The target is a DUF3558 domain-containing protein from Pseudonocardiaceae: MLTSAERSTAGLTSVGEPKAIGSARTCDWTEPGTFGLAISVDESKGLADLRTEKKTARQVKVGAREALKVADPKADDGTCAVLLGAGESASVQIDVSNTNFTGTEAACARADKVAGLVEPKLP

The starting binder is a nanobody (VHH): QVQLQESGGGLVQPGGSLRLSCAASGDIFGINAVGWYRQAPGHQRELVAVKIGLVMTIYTESVKGRFTISRDNARKMVYLQMNSLKPEDTAVYYCNAKRRFGSPDDPGEYEYWGQGTQVTVSS

The predicted pose of the binder on its target:
Amino acid sequence: MLTSAERSTAGLTSVGEPKAIGSARTCDWTEPGTFGLAISVDESKGLADLRTEKKTARQVKVGAREALKVADPKADDGTCAVLLGAGESASVQIDVSNTNFTGTEAACARADKVAGLVEPKLP
Amino acid sequence: QVQLQESGGGLVQPGGSLRLSCAASGDIFGINAVGWYRQAPGHQRELVAVKIGLVMTIYTESVKGRFTISRDNARKMVYLQMNSLKPEDTAVYYCNAKRRFGSPDDPGEYEYWGQGTQVTVSS
Repeated sequence: MLTSAERSTAGLTSVGEPKAIGSARTCDWTEPGTFGLAISVDESKGLADLRTEKKTARQVKVGAREALKVADPKADDGTCAVLLGAGESASVQIDVSNTNFTGTEAACARADKVAGLVEPKLP
Repeated sequence: QVQLQESGGGLVQPGGSLRLSCAASGDIFGINAVGWYRQAPGHQRELVAVKIGLVMTIYTESVKGRFTISRDNARKMVYLQMNSLKPEDTAVYYCNAKRRFGSPDDPGEYEYWGQGTQVTVSS
């Protein structure tokens, strides 16, 4: 999903590891000592079909597109996701986790950057 | 090395509930998906529920609305809440975890399974 230049912008040093899990397709990266990233696409579930907890999910924008951000800053567990709709029946989850299990703000900053690279590619 | 241990299985009446737990140990940073599979005698192991990253969940059709997968990163736990149990849910339930990339401690290991816990739903 990301070009070489976009991967460099996101801080990624590899092409990613593609996987199929149920109805979803993922591409995963691990940057040792720093963070992990996954971009997951499910063409059978739109944004409204994803179950989120109200406590940790909030509406945001990626460009002009409505999106959801899922993070728990109080726990500060170094995880953050940005969820994008890809039409009414498909969705994308961009998901960052830090290796030290802390620094949720930094994880969200990276998730936001990747979401910005992915959003223009969506319908 | 990731190790998974299930608990919470047992005998229950139709309509009852059980909560399965899966305790993970070792380096869970690289784990991008966690889930539950089940196998009844004479059948292939089938997906029950999987959680990819923070939000994206996939359930087999026969358990939608009755089963809920959740993950507690701080405690390194994965749960399956099973409500409205039916005799056809009788099976050995296995916890599963899928890694983003191979670990230096576990070269070539991308998927891990627990030993299984029996769930029996009988009238």

The site lies mostly on the target's strands, where nonpolar Ile21, Val70, Ala81 and Leu83 accompany polar Asp28, Thr30, Gln93 and Asp95. The nanobody's CDR2 runs alongside target Gln93, while CDR1 and CDR3 meet the surface around target Asp28 and Thr30. Numbering is sequential along each chain and follows no antibody scheme. All structures and effects described here come from computation, with nothing measured at the bench. Each mutant is made from the parent, meaning the best design so far, and compared with it.

The first mutant combines G53F and M56I in CDR2. Binder Gly53 only grazes target Gln93 and Asp95, while Met56 rests against target Ser40, Asp42 and Gln93 and makes a backbone hydrogen bond to Gln93. Predicted affinity falls, and the starting design remains the parent. The mutant cannot be placed reliably on the target, and neither mutation can be blamed individually from this pairing.

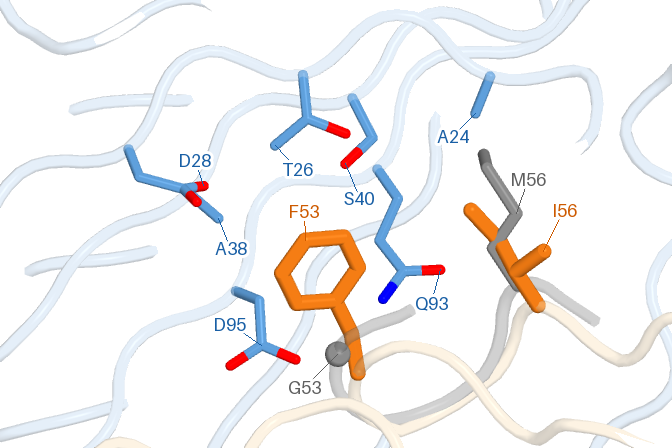
G53F and M56I, with old side chains in gray, new ones in orange, and target residues including Ser40, Gln93 and Asp95 in blue. These views use one predicted model apiece and draw its polar contacts as dashes; only those that persist from model to model count as bonds in the text.

I58G removes a CDR2 side chain that lies against target Gly22 and Ala24. The mutation is predicted to be deleterious. No dependable model of the complex emerges, but glycine probably gives up nonpolar contact and makes the binder's backbone more flexible.

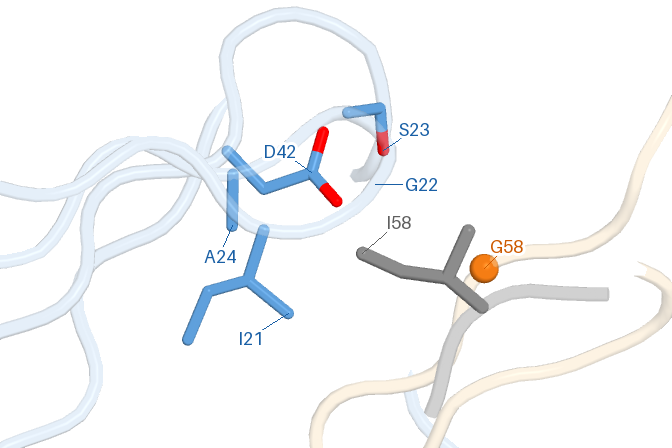
I58G beside target Ile21, Gly22, Ser23 and Ala24.

L54I exchanges a CDR2 leucine, nestled against target Thr79, Cys80 and Ala81, for its isomer. Predicted affinity drops, and the new contacts are uncertain. Since size and hydrophobicity hardly change, the likely issue is shape: isoleucine branches closer to the backbone.

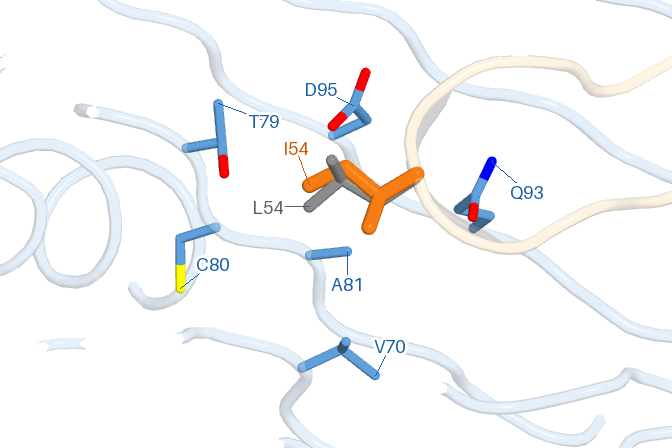
L54I with target Val70, Thr79, Cys80 and Ala81.

G53E puts an acidic side chain where the binder's glycine brushes target Gln93 and Asp95. This lowers predicted affinity and leaves the binding geometry unresolved. Repulsion from Asp95 is plausible, although a simple lack of room would also fit the earlier mutant containing G53F.

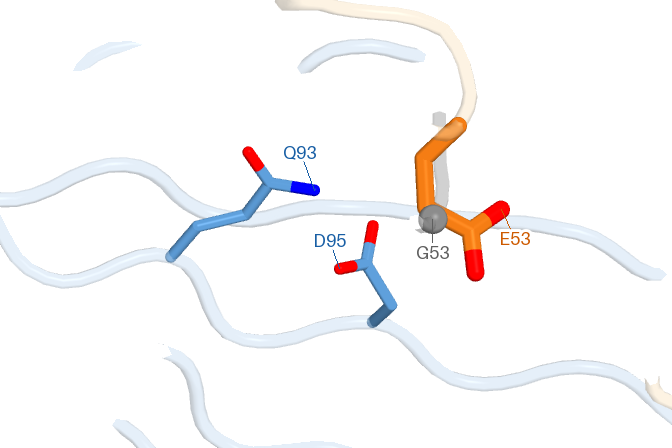
G53E next to target Gln93 and Asp95.

The next mutant pairs G53F, at that same light contact, with R100G in CDR3. Binder Arg100 lies against target Asp28 and Gly36, forms a salt bridge with Asp95 and hydrogen-bonds to Ser97. Together the mutations are predicted to be deleterious. There is no trustworthy structure to inspect, and the effects of adding a ring and removing the arginine cannot be separated here.

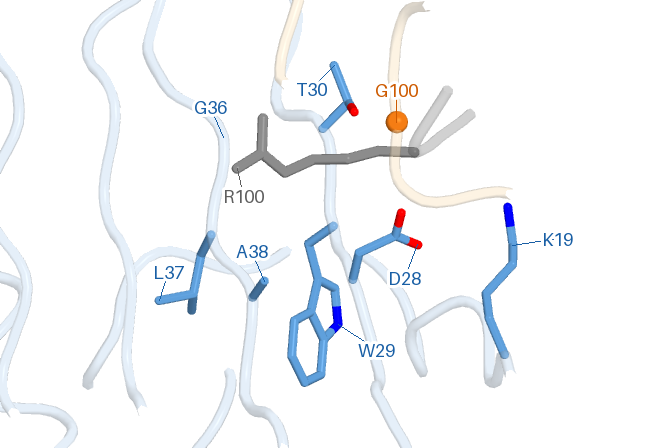
R100G from the double mutant, with target Asp28, Thr30 and Gly36.

G53F on its own replaces the binder glycine that skims target Gln93 and Asp95. Predicted affinity falls, with no clear placement on the target. This mutation could therefore account for both double mutants that contain it, leaving its partners' effects open. As aromatic and acidic replacements both lose ground, the position probably needs glycine's small size or backbone freedom.

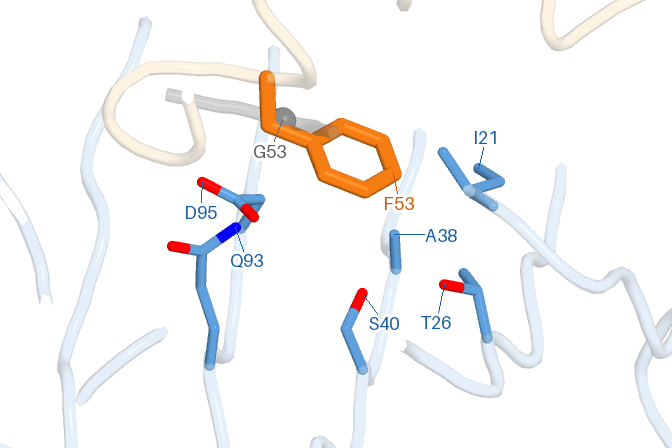
G53F among target Ala38, Ser40, Gln93 and Asp95.

L54I and M56I together alter the binder's contacts with target Thr79, Cys80 and Ala81 and with Ser40, Asp42 and Gln93, respectively. The pair is predicted to be deleterious, and its interface cannot be modelled with confidence. L54I is already unfavorable alone, so the result says little about M56I.

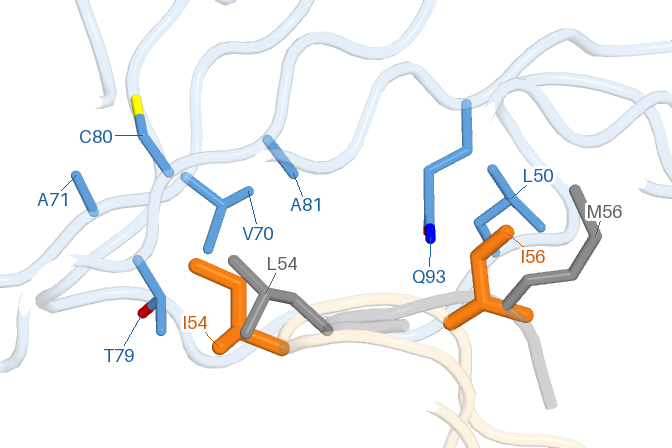
L54I and M56I near target Val70, Thr79, Ala81 and Gln93.

M56Y introduces an aromatic ring where the binder's methionine meets target Ser40, Asp42 and Gln93. Predicted affinity declines. Where the tyrosine would settle is unclear, but a broad, rigid ring may fit this surface less well than a slender, flexible chain.

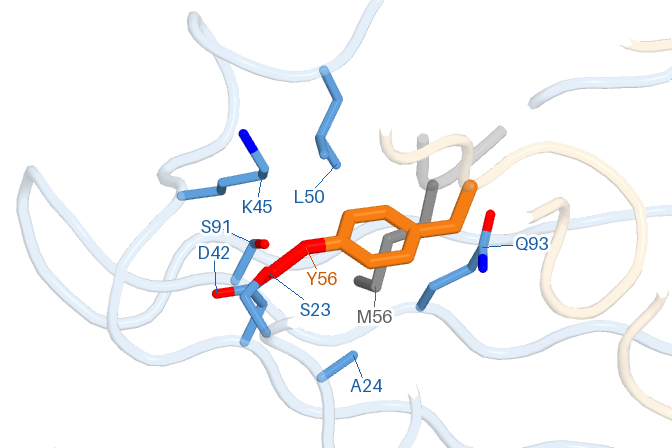
M56Y with target Asp42, Lys45, Ser91 and Gln93.

L54F enlarges the binder side chain that sits on target Thr79, Cys80 and Ala81. The result is a fall in predicted affinity, without a reliable bound structure. Taken with L54I, it suggests that this patch favors leucine's particular shape and that hydrophobicity alone is not enough.

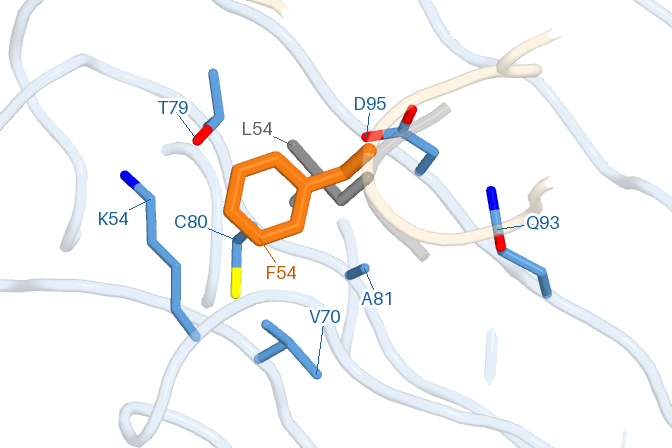
L54F beside target Val70, Thr79, Cys80 and Ala81.

V55I adds a carbon to a CDR2 residue that contacts target Thr52, Val70 and Leu83 and hydrogen-bonds through its backbone to Gln93. It is predicted to be deleterious, and the isoleucine's contacts remain undetermined. Valine may already fill the available space, so extra bulk could displace the backbone from its bonding partner.

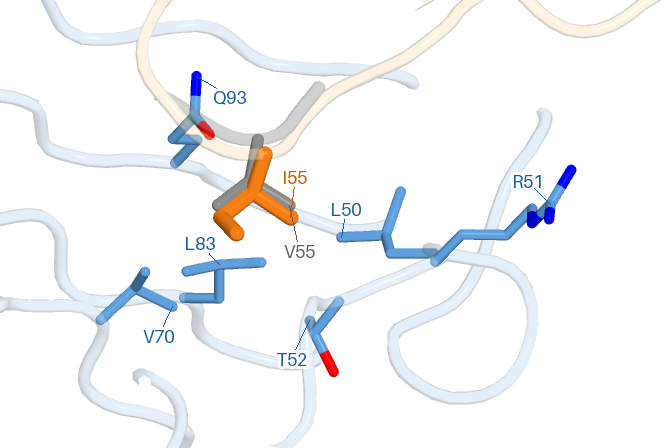
V55I among target Thr52, Val70, Leu83 and Gln93.

M56R places a positive charge at the binder position touching target Ser40, Asp42 and Gln93. Predicted affinity falls, so the parent is still the starting design. No credible model supports a salt bridge to Asp42. As with tyrosine, a larger and more polar side chain may be hard to accommodate, and nearby target Lys45 could add repulsion.

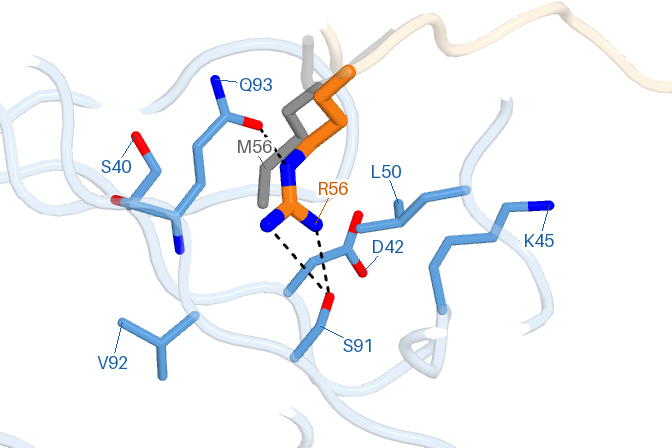
M56R near target Ser40, Asp42, Lys45 and Gln93.

A33I enlarges a CDR1 alanine that only just reaches target Ile21. Predicted affinity rises, and this mutant becomes the parent. Binder Ile33 now packs against Ile21, which binder Val50 and Ile52 also contact. The gain probably comes from covering that hydrophobic side chain more completely.

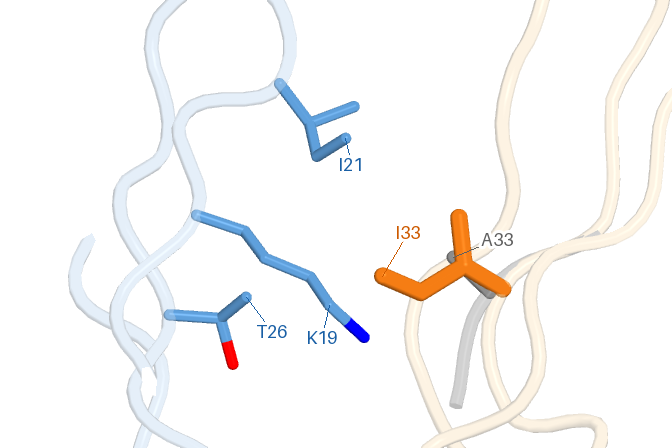
A33I with target Lys19, Ile21 and Thr26.

I28F in CDR1 and P104E in CDR3 change binder residues that have no consistent contact with the target. The combination is predicted to be beneficial, and both mutations are carried forward with A33I. Binder Phe28 lightly touches target Phe101, Glu104 finds no steady partner, and the nanobody shifts on the site. Binder Gly30 gains a backbone hydrogen bond to target Thr30, binder Asn32 bonds to target Ser97, and binder Ile33 reaches target Asp28. Meanwhile binder Arg100 loses its contacts with target Gly36, Asp95 and Ser97. The benefit may come from this repositioning, but it cannot be assigned to either mutation.

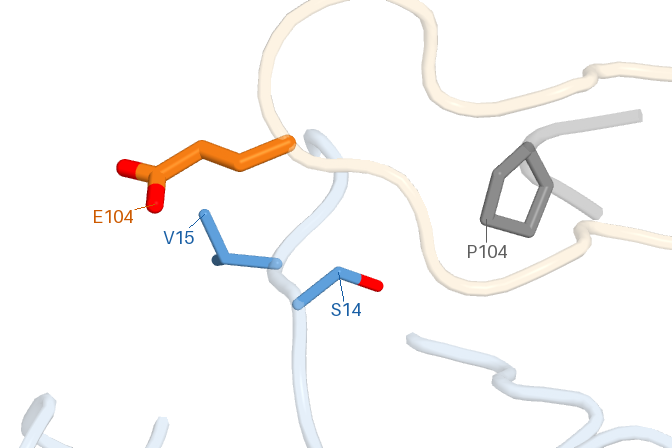
P104E near target Ser14 and Val15, with the old binder superimposed on the new pose.

N32D and S103D add negative charges to CDR1 and CDR3. In the parent, binder Asn32 hydrogen-bonds to target Ser97 and the Leu37 backbone and rests on Ala38, while binder Ser103 grazes target Ser14. Predicted affinity falls sharply. Neither aspartate keeps a steady contact, and the nanobody moves. Binder Phe101 picks up target Gly36 and Leu37, but binder Gly30, Ile33 and Asn73 lose their contacts with target Thr30, Asp28 and Phe101, respectively. Aspartate lacks asparagine's side-chain hydrogen-bond donor and may be repelled by this acidic area, which makes N32D the likelier cause, though it is not tested alone.

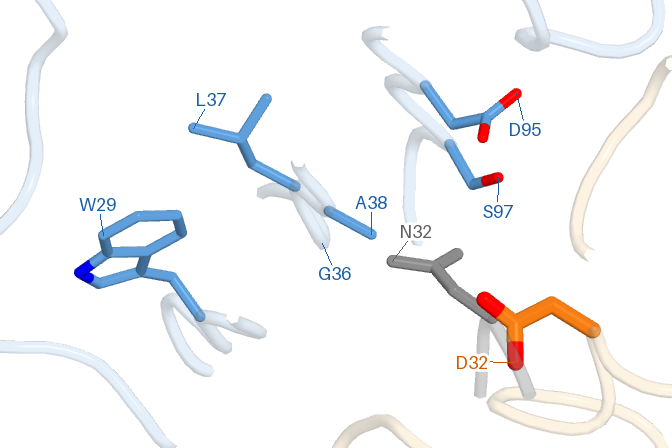
N32D with target Leu37, Ala38, Asp95 and Ser97.

I33M and G53Y replace the binder isoleucine lying against target Ile21 and Asp28 and the glycine brushing target Gln93 and Asp95. This mutant is predicted to be strongly deleterious, and the parent stands. The complex is too uncertain to read contacts from. Crowding by tyrosine would agree with the other replacements of binder Gly53, while the effect of I33M itself is unknown.

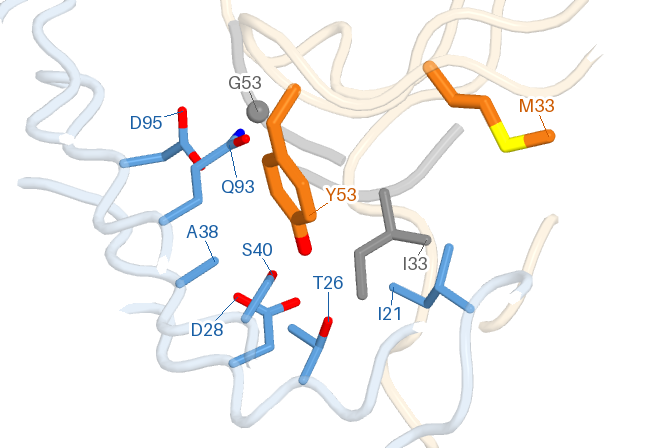
I33M and G53Y near target Ile21, Asp28, Gln93 and Asp95.

R100G is now made alone. In this parent, binder Arg100 touches target Gly16, forms a salt bridge with Asp28 and hydrogen-bonds to the Glu17 backbone, while sitting near the like charge of target Lys19. Its own backbone bonds to target Asp28 and Thr30. Predicted affinity rises, and the mutation is kept. Binder Gly100 retains a backbone bond to target Thr30, and binder Asn32 trades target Ser97 for hydrogen bonds to Asp28 and the Trp29 backbone. Binder Ile33 and Ile58 lose contact with target Asp28 and Ile21, respectively. Removing the arginine may relieve repulsion from Lys19 and free Asp28 for the binder's asparagine. The earlier loss with R100G came alongside G53F and in a different parent, so the two results are compatible.

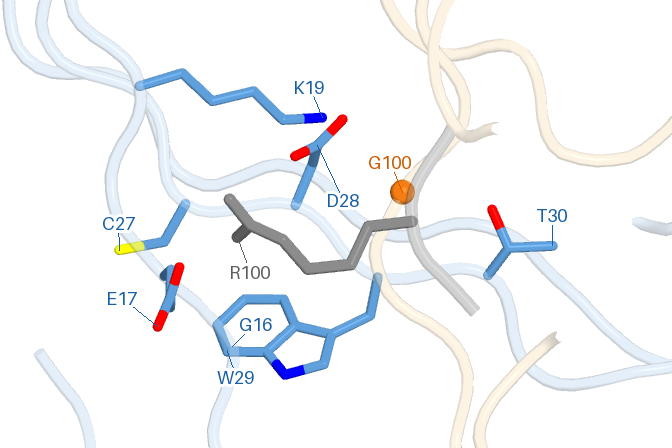
R100G with target Gly16, Glu17, Lys19, Asp28 and Thr30.

The best design overall carries I28F, A33I, R100G and P104E, and its predicted affinity is far above that of the start: QVQLQESGGGLVQPGGSLRLSCAASGDFFGINIVGWYRQAPGHQRELVAVKIGLVMTIYTESVKGRFTISRDNARKMVYLQMNSLKPEDTAVYYCNAKRGFGSEDDPGEYEYWGQGTQVTVSS

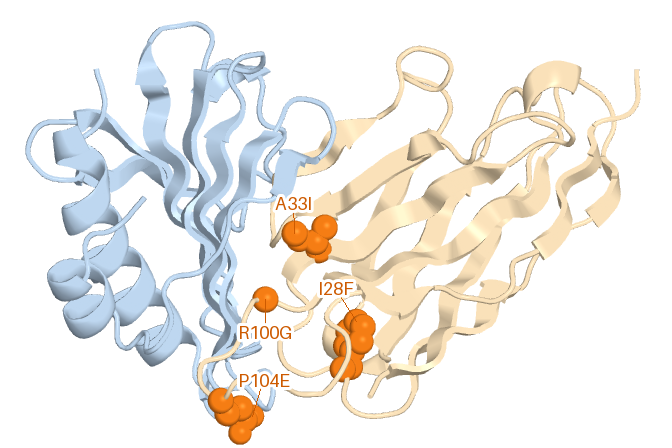
The whole final complex, with the target in pale blue, the binder in pale orange and the side chains that differ from the start as orange spheres.

This interface is modelled with confidence. The predictions favor a CDR2 whose backbone bonds to target Gln93 and Asp95 and whose side chains match the surface closely. That means glycine at binder position 53, leucine at 54 against target Thr79 to Ala81, compact valine at 55 against Val70 and Leu83, flexible methionine at 56, and a nonpolar side chain such as isoleucine at 58. Target Ile21 appears best covered by hydrophobic residues, here binder Ile33, Val50 and Ile52.

In CDR1, the favored arrangement has Phe29 lying across target Thr30 and Phe35, and a neutral hydrogen-bond donor at position 32 facing target Asp28. In CDR3, glycine is preferred to arginine at 100 in the final setting, where binder Phe101 pairs its backbone with those of target Asp28 and Thr30. Binder Phe28 and Glu104 end up against target Phe101 and Pro32, but are supported only as a pair. The predictions argue against adding a side chain at binder position 53, reshaping or enlarging 54 to 56, stripping 58 to glycine, or introducing aspartates at 32 and 103 together.